The target is the thiamine biosynthesis protein ThiS from Bacteroidota.

Target sequence: MEVIVNNERTPITSNKLSALLDQLNIKESKGVAVAINDRVLPKKHWPTQTLKDQDKVTIIRATQGG

Starting nanobody binder, numbered sequentially along the chain: QVQLVESGGGLVQAGGSLTLSCVASGRTSFILVMGWFRQAPGKEREFVAAIDTIDGSTNYADSVKGRFTISRDDAKNTVYLQMNSLKPEETAVYYCAATVFDDDIPSESMYQYWGQGTQVTVSS

Computed backbone of the complex, before any changes:
Amino acid sequence: MEVIVNNERTPITSNKLSALLDQLNIKESKGVAVAINDRVLPKKHWPTQTLKDQDKVTIIRATQGG
Amino acid sequence: QVQLVESGGGLVQAGGSLTLSCVASGRTSFILVMGWFRQAPGKEREFVAAIDTIDGSTNYADSVKGRFTISRDDAKNTVYLQMNSLKPEETAVYYCAATVFDDDIPSESMYQYWGQGTQVTVSS
């Protein structure tokens, strides 16, 4: 199965968001936000969130405002 | 773009109450947390309260716990700050702020969008 992470096709072997974040080497959640299909997901929901084939995953890192 | 507009500021006697409102417009689907900061004359801007727009969880500065209540009207993209038992030292410009991030909620550096501020003056 694959998902689309920041507009790039990304093969995944697990349907868990936590596995995707591990695959992307995102070890710290501080300053990171995730949206699935243009809907922001609170961090408390990350451990239980599953993914479907072709889901759009947007990963946002804190930057300077603007 | 997201715009935040505050209202409800004004003059109130010590011990009195005010309710501030903040209306968000624009691309509000990228707002996860909305909150309030305040800046008294000559001081750094400080965190007051915030609410998670998805699960409704709240955070308060210790100085306002039990007296201030933050709430949200899901239908109107509006957040309210009910301020009770106001003290003269709470005279400040109150700013609405919003962010996509749900960590370091008291840190103003995590907030991407800011209102123009509304003046609250508490007289003794």

All structures and outcomes below come from a computational model, so they are plausible predictions that await experimental testing.

The first mutant, p.Phe30Tyr/p.Val100Pro, improves the modelled interface greatly and becomes the parent sequence. In the binder's CDR1, Phe30 only grazes target Val40, whereas Tyr30 lies against target Ala35, Asp38 and Ile60 and hydrogen-bonds to Asp38. In CDR3, Pro100 keeps valine's packing on target Ala33 and Ile60 but gives up Val40. Binder Arg27 also gains a salt bridge to target Asp38. The new hydroxyl may anchor CDR1 and proline may stiffen CDR3, but their contributions cannot be separated.

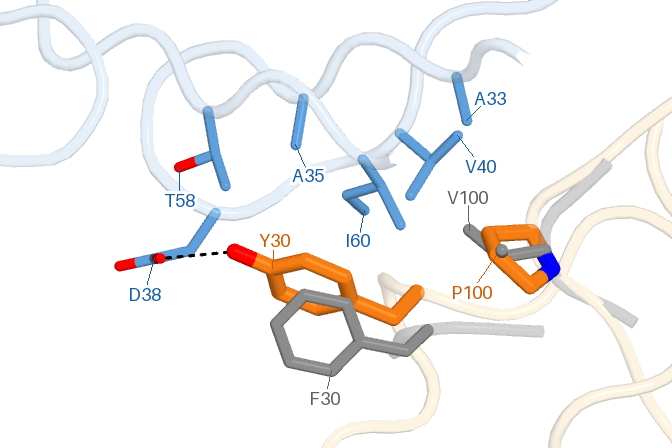
Mutations p.Phe30Tyr/p.Val100Pro near target Ala33, Ala35, Asp38 and Ile60, with old side chains gray, new ones orange and target residues blue. Only one of the repeated predictions is pictured each time, with dashes for its possible hydrogen bonds; some don't hold up in repeat predictions, and the text doesn't count them.

With p.Asp104Asn in CDR3, the score is essentially unchanged, and the parent stays. The aspartate only brushes target Lys30, and the asparagine has no stable contact, so this charge appears dispensable.

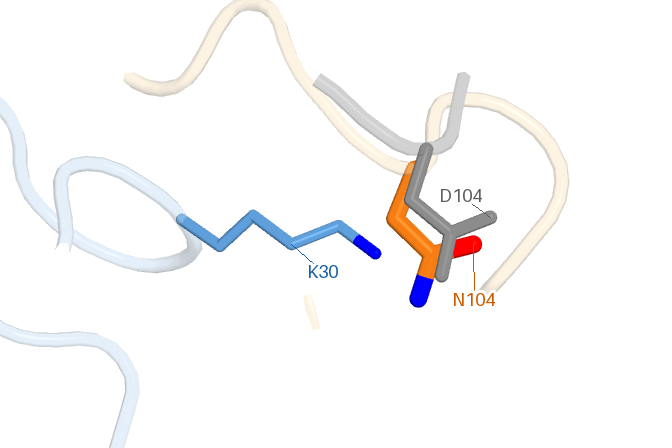
Mutation p.Asp104Asn beside target Lys30.

The mutant p.Tyr30Phe/p.Leu32Glu/p.Pro100Thr is predicted to bind far worse, and the model cannot place it reliably. It removes the hydroxyl that bonds to target Asp38, puts a charge where binder Leu32 covers target Val40 and Pro42, and replaces the rigid proline with a polar residue. Any of these could be responsible.

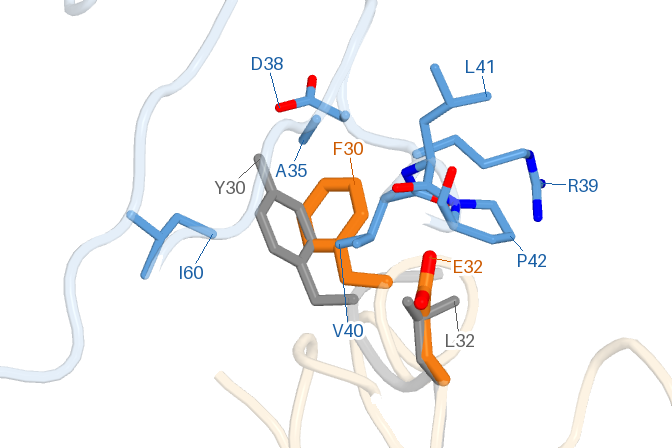
Mutations p.Tyr30Phe/p.Leu32Glu overlaid on the parent's pose, near target Asp38, Val40 and Pro42.

In CDR1, p.Ser29Gly brings a predicted gain and is carried forward. Serine packs against target Arg39 and hydrogen-bonds to the backbone of Asp38. Glycine loses both contacts, keeping only the main-chain hydrogen bond to target Val40. The contacts do not explain the gain, though glycine's flexibility may let the loop settle more comfortably.

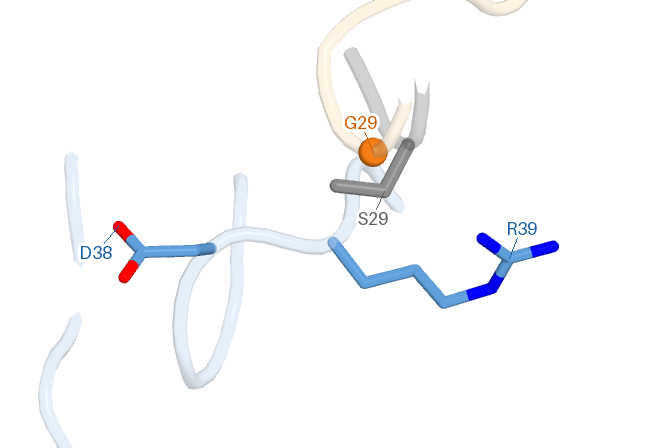
Mutation p.Ser29Gly beside target Asp38 and Arg39.

Under p.Gly29Asp/p.Tyr30Lys/p.Phe101His, the modelled interface deteriorates sharply. Binder Asp29 preserves the main-chain bond, while binder Lys30 trades tyrosine's packing and hydrogen bond for a salt bridge to target Asp38. In CDR3, Phe101 spans target Gly31, Val32, Ala33, Ile60, Arg61 and Ala62, and the more polar histidine keeps all but Gly31. Poorer nonpolar packing at either aromatic position is a plausible cause.

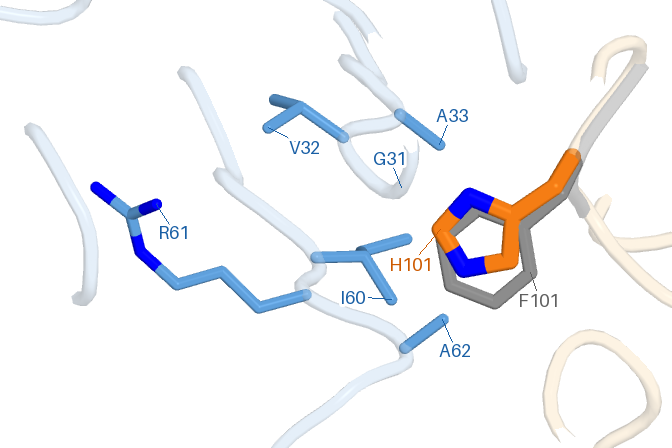
Mutation p.Phe101His among target Gly31 to Ala33 and Ile60 to Ala62.

Next, p.Ile31Arg/p.Leu32Lys/p.Asp102Tyr gives a large predicted loss, with no dependable docked structure. Two positive charges replace nonpolar CDR1 residues near target Val40. CDR3 also loses Asp102, which forms a salt bridge with target Lys43 and hydrogen-bonds to its backbone. Together these changes probably suit the site poorly, but none is tested alone here.

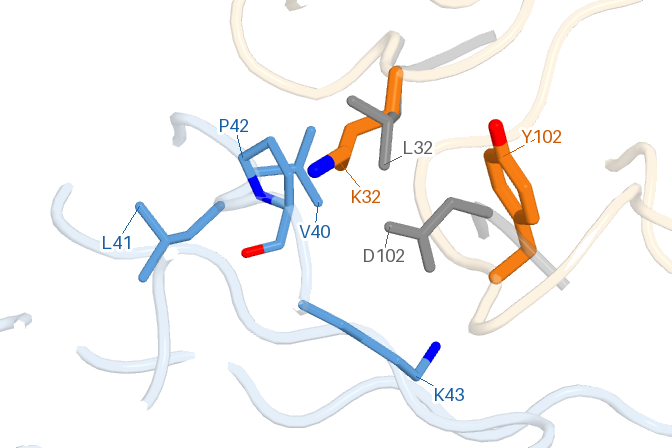
Mutations p.Asp102Tyr/p.Leu32Lys overlaid on the parent's pose, near target Val40 to Lys43.

The single mutation p.Phe101Ser is inferior by the score. Where the ring lies across two target strands, serine scarcely reaches target Ala33. Binder Asp102 also loses its hold on target Lys43, suggesting that the ring both covers surface and positions its neighbour.

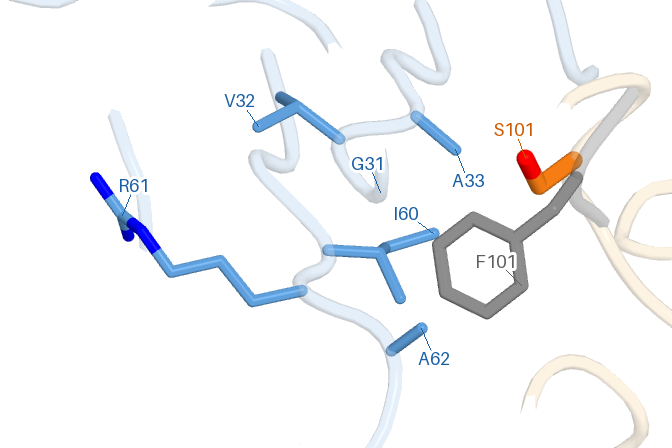
Mutation p.Phe101Ser with target Val32, Ala33, Ile60 and Ala62.

For p.Asp102Glu, the prediction hardly moves, and the parent is kept. Glutamate retains the packing and backbone hydrogen bond at target Lys43, but not the salt bridge. Binder Leu32 slips off target Pro42, and Asp55 in CDR2 loses its salt bridge to target Lys44. Neither ion pair seems essential.

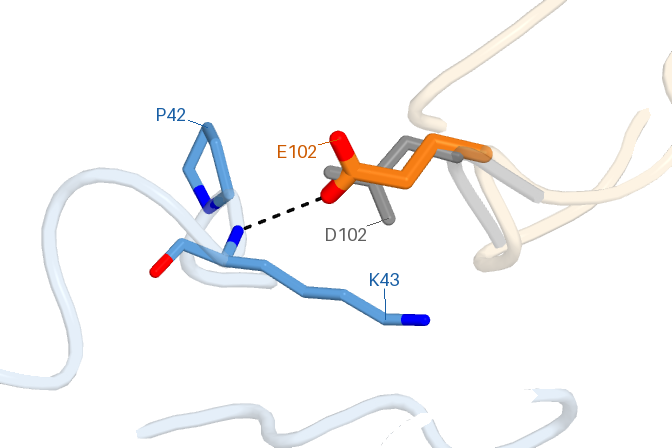
Mutation p.Asp102Glu beside target Pro42 and Lys43.

The mutant p.Leu32Arg is predicted to bind worse. Leucine rests on target Val40 and Pro42, while arginine makes only glancing contact with Pro42. Binder Asp55 loses target Lys44, and binder Asp102 loses its packing and backbone bond at target Lys43. A long cation probably fits badly on a nonpolar patch next to lysines.

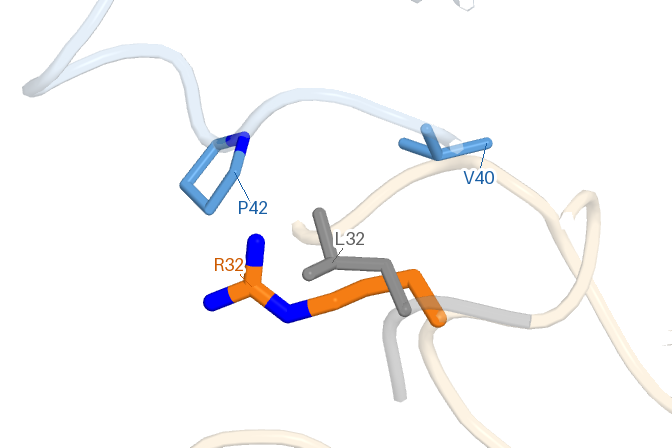
Mutation p.Leu32Arg beside target Val40 and Pro42.

A large predicted loss follows p.Leu32Ile/p.Asp102Lys, which has no trustworthy placement on the target. Isoleucine keeps binder position 32 nonpolar, but lysine reverses the charge facing target Lys43. Repulsion is the likelier explanation, although the altered branching at 32 may contribute.

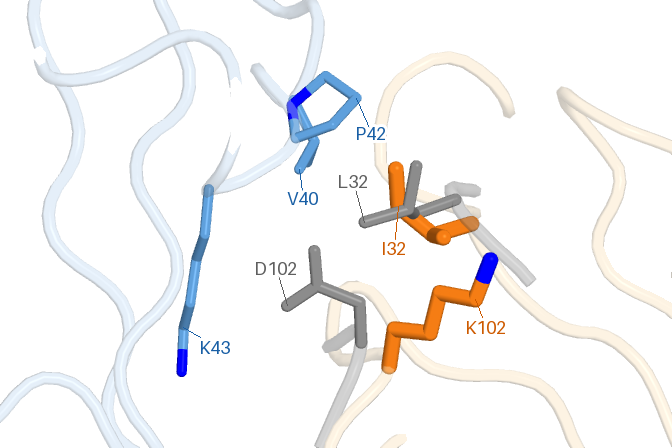
Mutations p.Leu32Ile/p.Asp102Lys near target Val40, Pro42 and Lys43.

The mutant p.Leu32Gln/p.Asp102Glu/p.Gln112Leu is superior by the score and becomes the parent sequence. Binder Gln32 touches target Val40, Leu41 and Pro42 only lightly, in place of leucine's firmer packing. Binder Glu102 again holds target Lys43 without a salt bridge, and the Asp55 bridge again disappears. In CDR3, Leu112 just reaches target Ile60, where glutamine had no lasting contact. Since p.Asp102Glu alone is neutral, the gain probably involves the other mutations, though their faint contacts do not explain it.

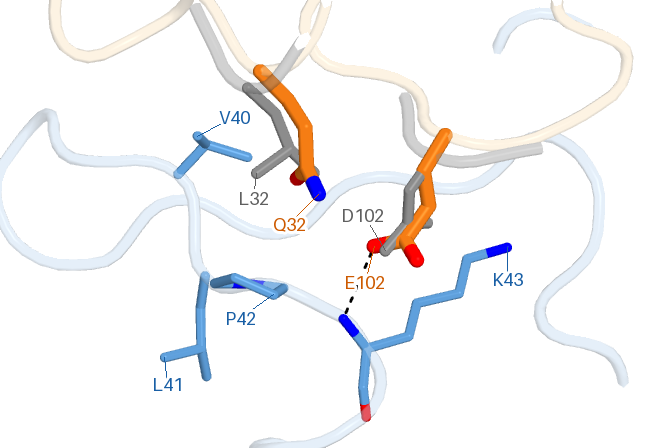
Mutations p.Asp102Glu/p.Leu32Gln near target Val40 to Lys43.

With p.Asp103Arg in CDR3, the modelled interface deteriorates severely. Aspartate packs on target Lys30, hydrogen-bonds to the backbone of Gly31 and forms a salt bridge with Lys43. Arginine loses all of this and brings a positive charge near Lys43. This single mutation argues strongly for an acid here.

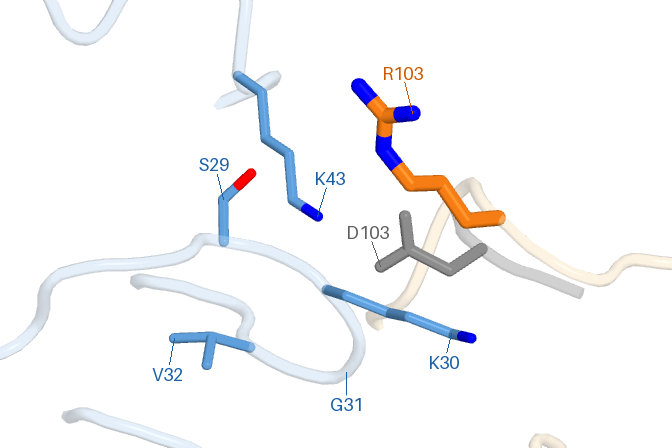
Mutation p.Asp103Arg near target Lys30, Gly31 and Lys43.

The pair p.Arg27Val/p.Phe101Leu yields a predicted loss. Binder Val27 merely packs on target Asp38, giving up the salt bridge but also arginine's unfavourable closeness to target Lys56. Binder Leu101 no longer reaches target Ile60 or Arg61. Leucine may be too small to replace the ring, although either mutation could matter.

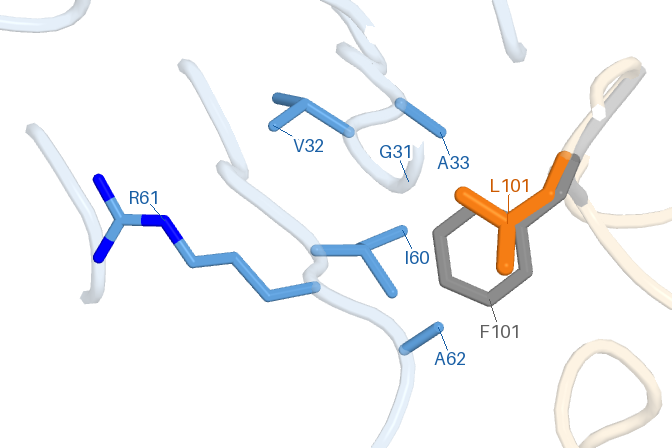
Mutation p.Phe101Leu among target Gly31 to Ala33 and Ile60 to Ala62.

The mutant p.Asp55Gln/p.Pro100Arg is far inferior by the score. Binder Gln55 adds packing on target Pro42 and Lys44, where aspartate had no persistent contact, and binder Arg100 still touches target Ala33 and Ile60. However, binder Tyr30 loses Ile60 along with its packing and hydrogen bond at target Thr58, both present in the current parent. The bulky arginine may be displacing the tyrosine.

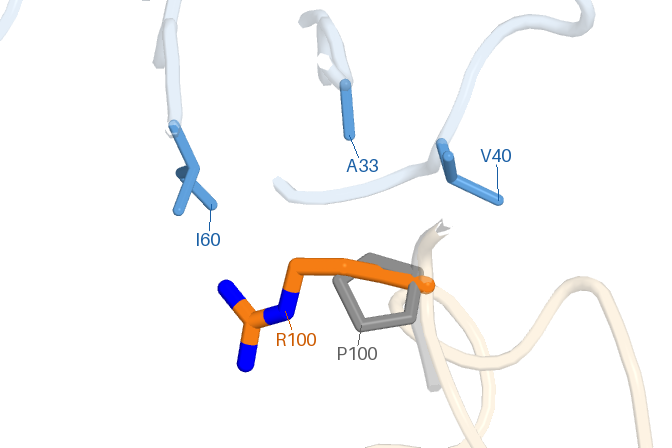
Mutation p.Pro100Arg near target Ala33, Val40 and Ile60.

Predicted binding is much worse for p.Tyr30Arg/p.Gln32Ile/p.Ile54Val. Binder Ile32 restores packing on target Val40 and Pro42, and Val54 in CDR2 keeps isoleucine's contact with Pro42. Binder Arg30 forms a salt bridge with target Asp38, but sacrifices tyrosine's packing and hydrogen bonds and approaches the like-charged target Lys56. As with lysine earlier, an ion pair seems a poor substitute for the ring, though the mutation is not isolated.

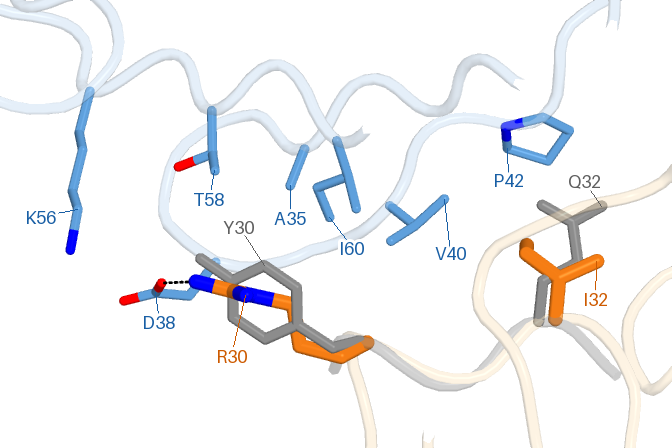
Mutations p.Tyr30Arg/p.Gln32Ile near target Asp38, Val40, Pro42 and Lys56.

On its own, p.Arg27His leaves the score about level, so the parent stands. Histidine makes no stable contact, losing both the attraction to target Asp38 and the repulsion from target Lys56, which may cancel. This hints that p.Phe101Leu caused the earlier loss with p.Arg27Val.

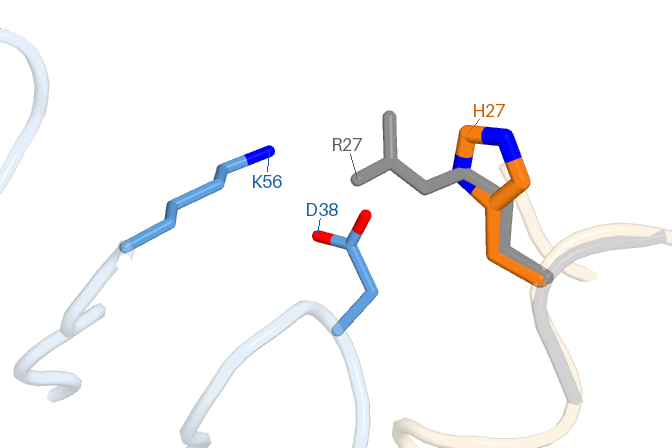
Mutation p.Arg27His near target Asp38 and Lys56.

The modelled interface deteriorates with p.Pro100Met. Methionine keeps proline's contacts with target Ala33 and Ile60 and adds Val40, yet binder Tyr30 comes off Ile60, as it does with Arg100. A long side chain here probably crowds the tyrosine, and proline's rigidity may also be missed.

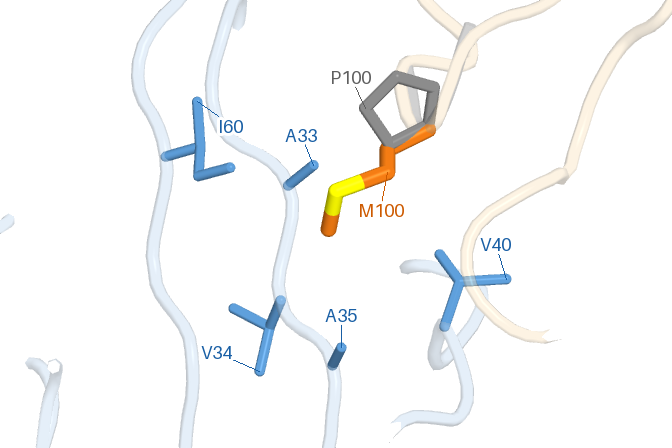
Mutation p.Pro100Met near target Ala33, Val40 and Ile60.

The mutation p.Phe101Glu causes a large predicted loss. Glutamate gains hydrogen bonds to the backbone of target Val32 and Ala33 and a salt bridge to Lys43, but abandons the packing on Ala33, Ile60 and Arg61. Binder Asp103 loses its bond to target Gly31, and binder Met110 leaves target Ala62. The new polar contacts apparently cannot repay the lost aromatic packing.

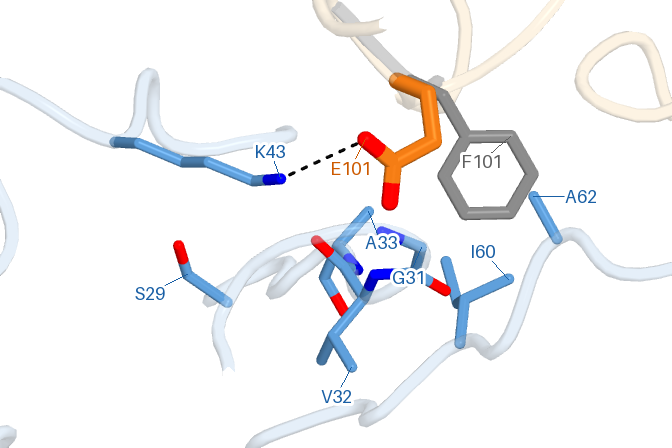
Mutation p.Phe101Glu near target Val32, Ala33, Lys43 and Ile60.

The best design overall carries p.Ser29Gly/p.Phe30Tyr/p.Leu32Gln/p.Val100Pro/p.Asp102Glu/p.Gln112Leu. It is predicted to bind far better than the starting nanobody, and its interface is modelled with confidence.

Final sequence: QVQLVESGGGLVQAGGSLTLSCVASGRTGYIQVMGWFRQAPGKEREFVAAIDTIDGSTNYADSVKGRFTISRDDAKNTVYLQMNSLKPEETAVYYCAATPFEDDIPSESMYLYWGQGTQVTVSS

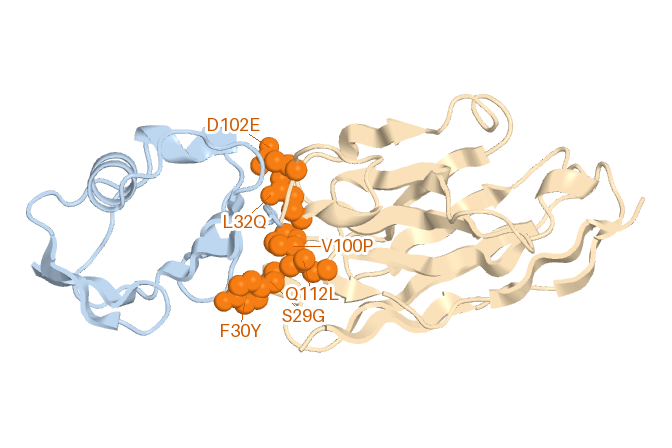
The final complex, with the target pale blue, the binder pale orange and side chains that differ from the start as orange spheres.

The predictions favor two aromatic anchors on the target's strands. Binder Tyr30 covers target Ala35, Thr58 and Ile60 and hydrogen-bonds to Asp38 and Thr58, while binder Phe101 spans target Gly31 to Ala33 and Ile60 to Ala62. Between them, a compact proline at binder position 100 is preferred. Facing target Lys43, the model favors aspartate at binder position 103 and accepts either acid at 102. Glycine suits binder position 29, where the main chain bonds to target Val40, and leucine or glutamine suits position 32. Binder positions 27 and 104 tolerate the changes tested there singly.

The predictions disfavor positive charges at binder positions 32, 102 and 103, long side chains at 100, and smaller or more polar replacements for either aromatic anchor, even when these create a new salt bridge.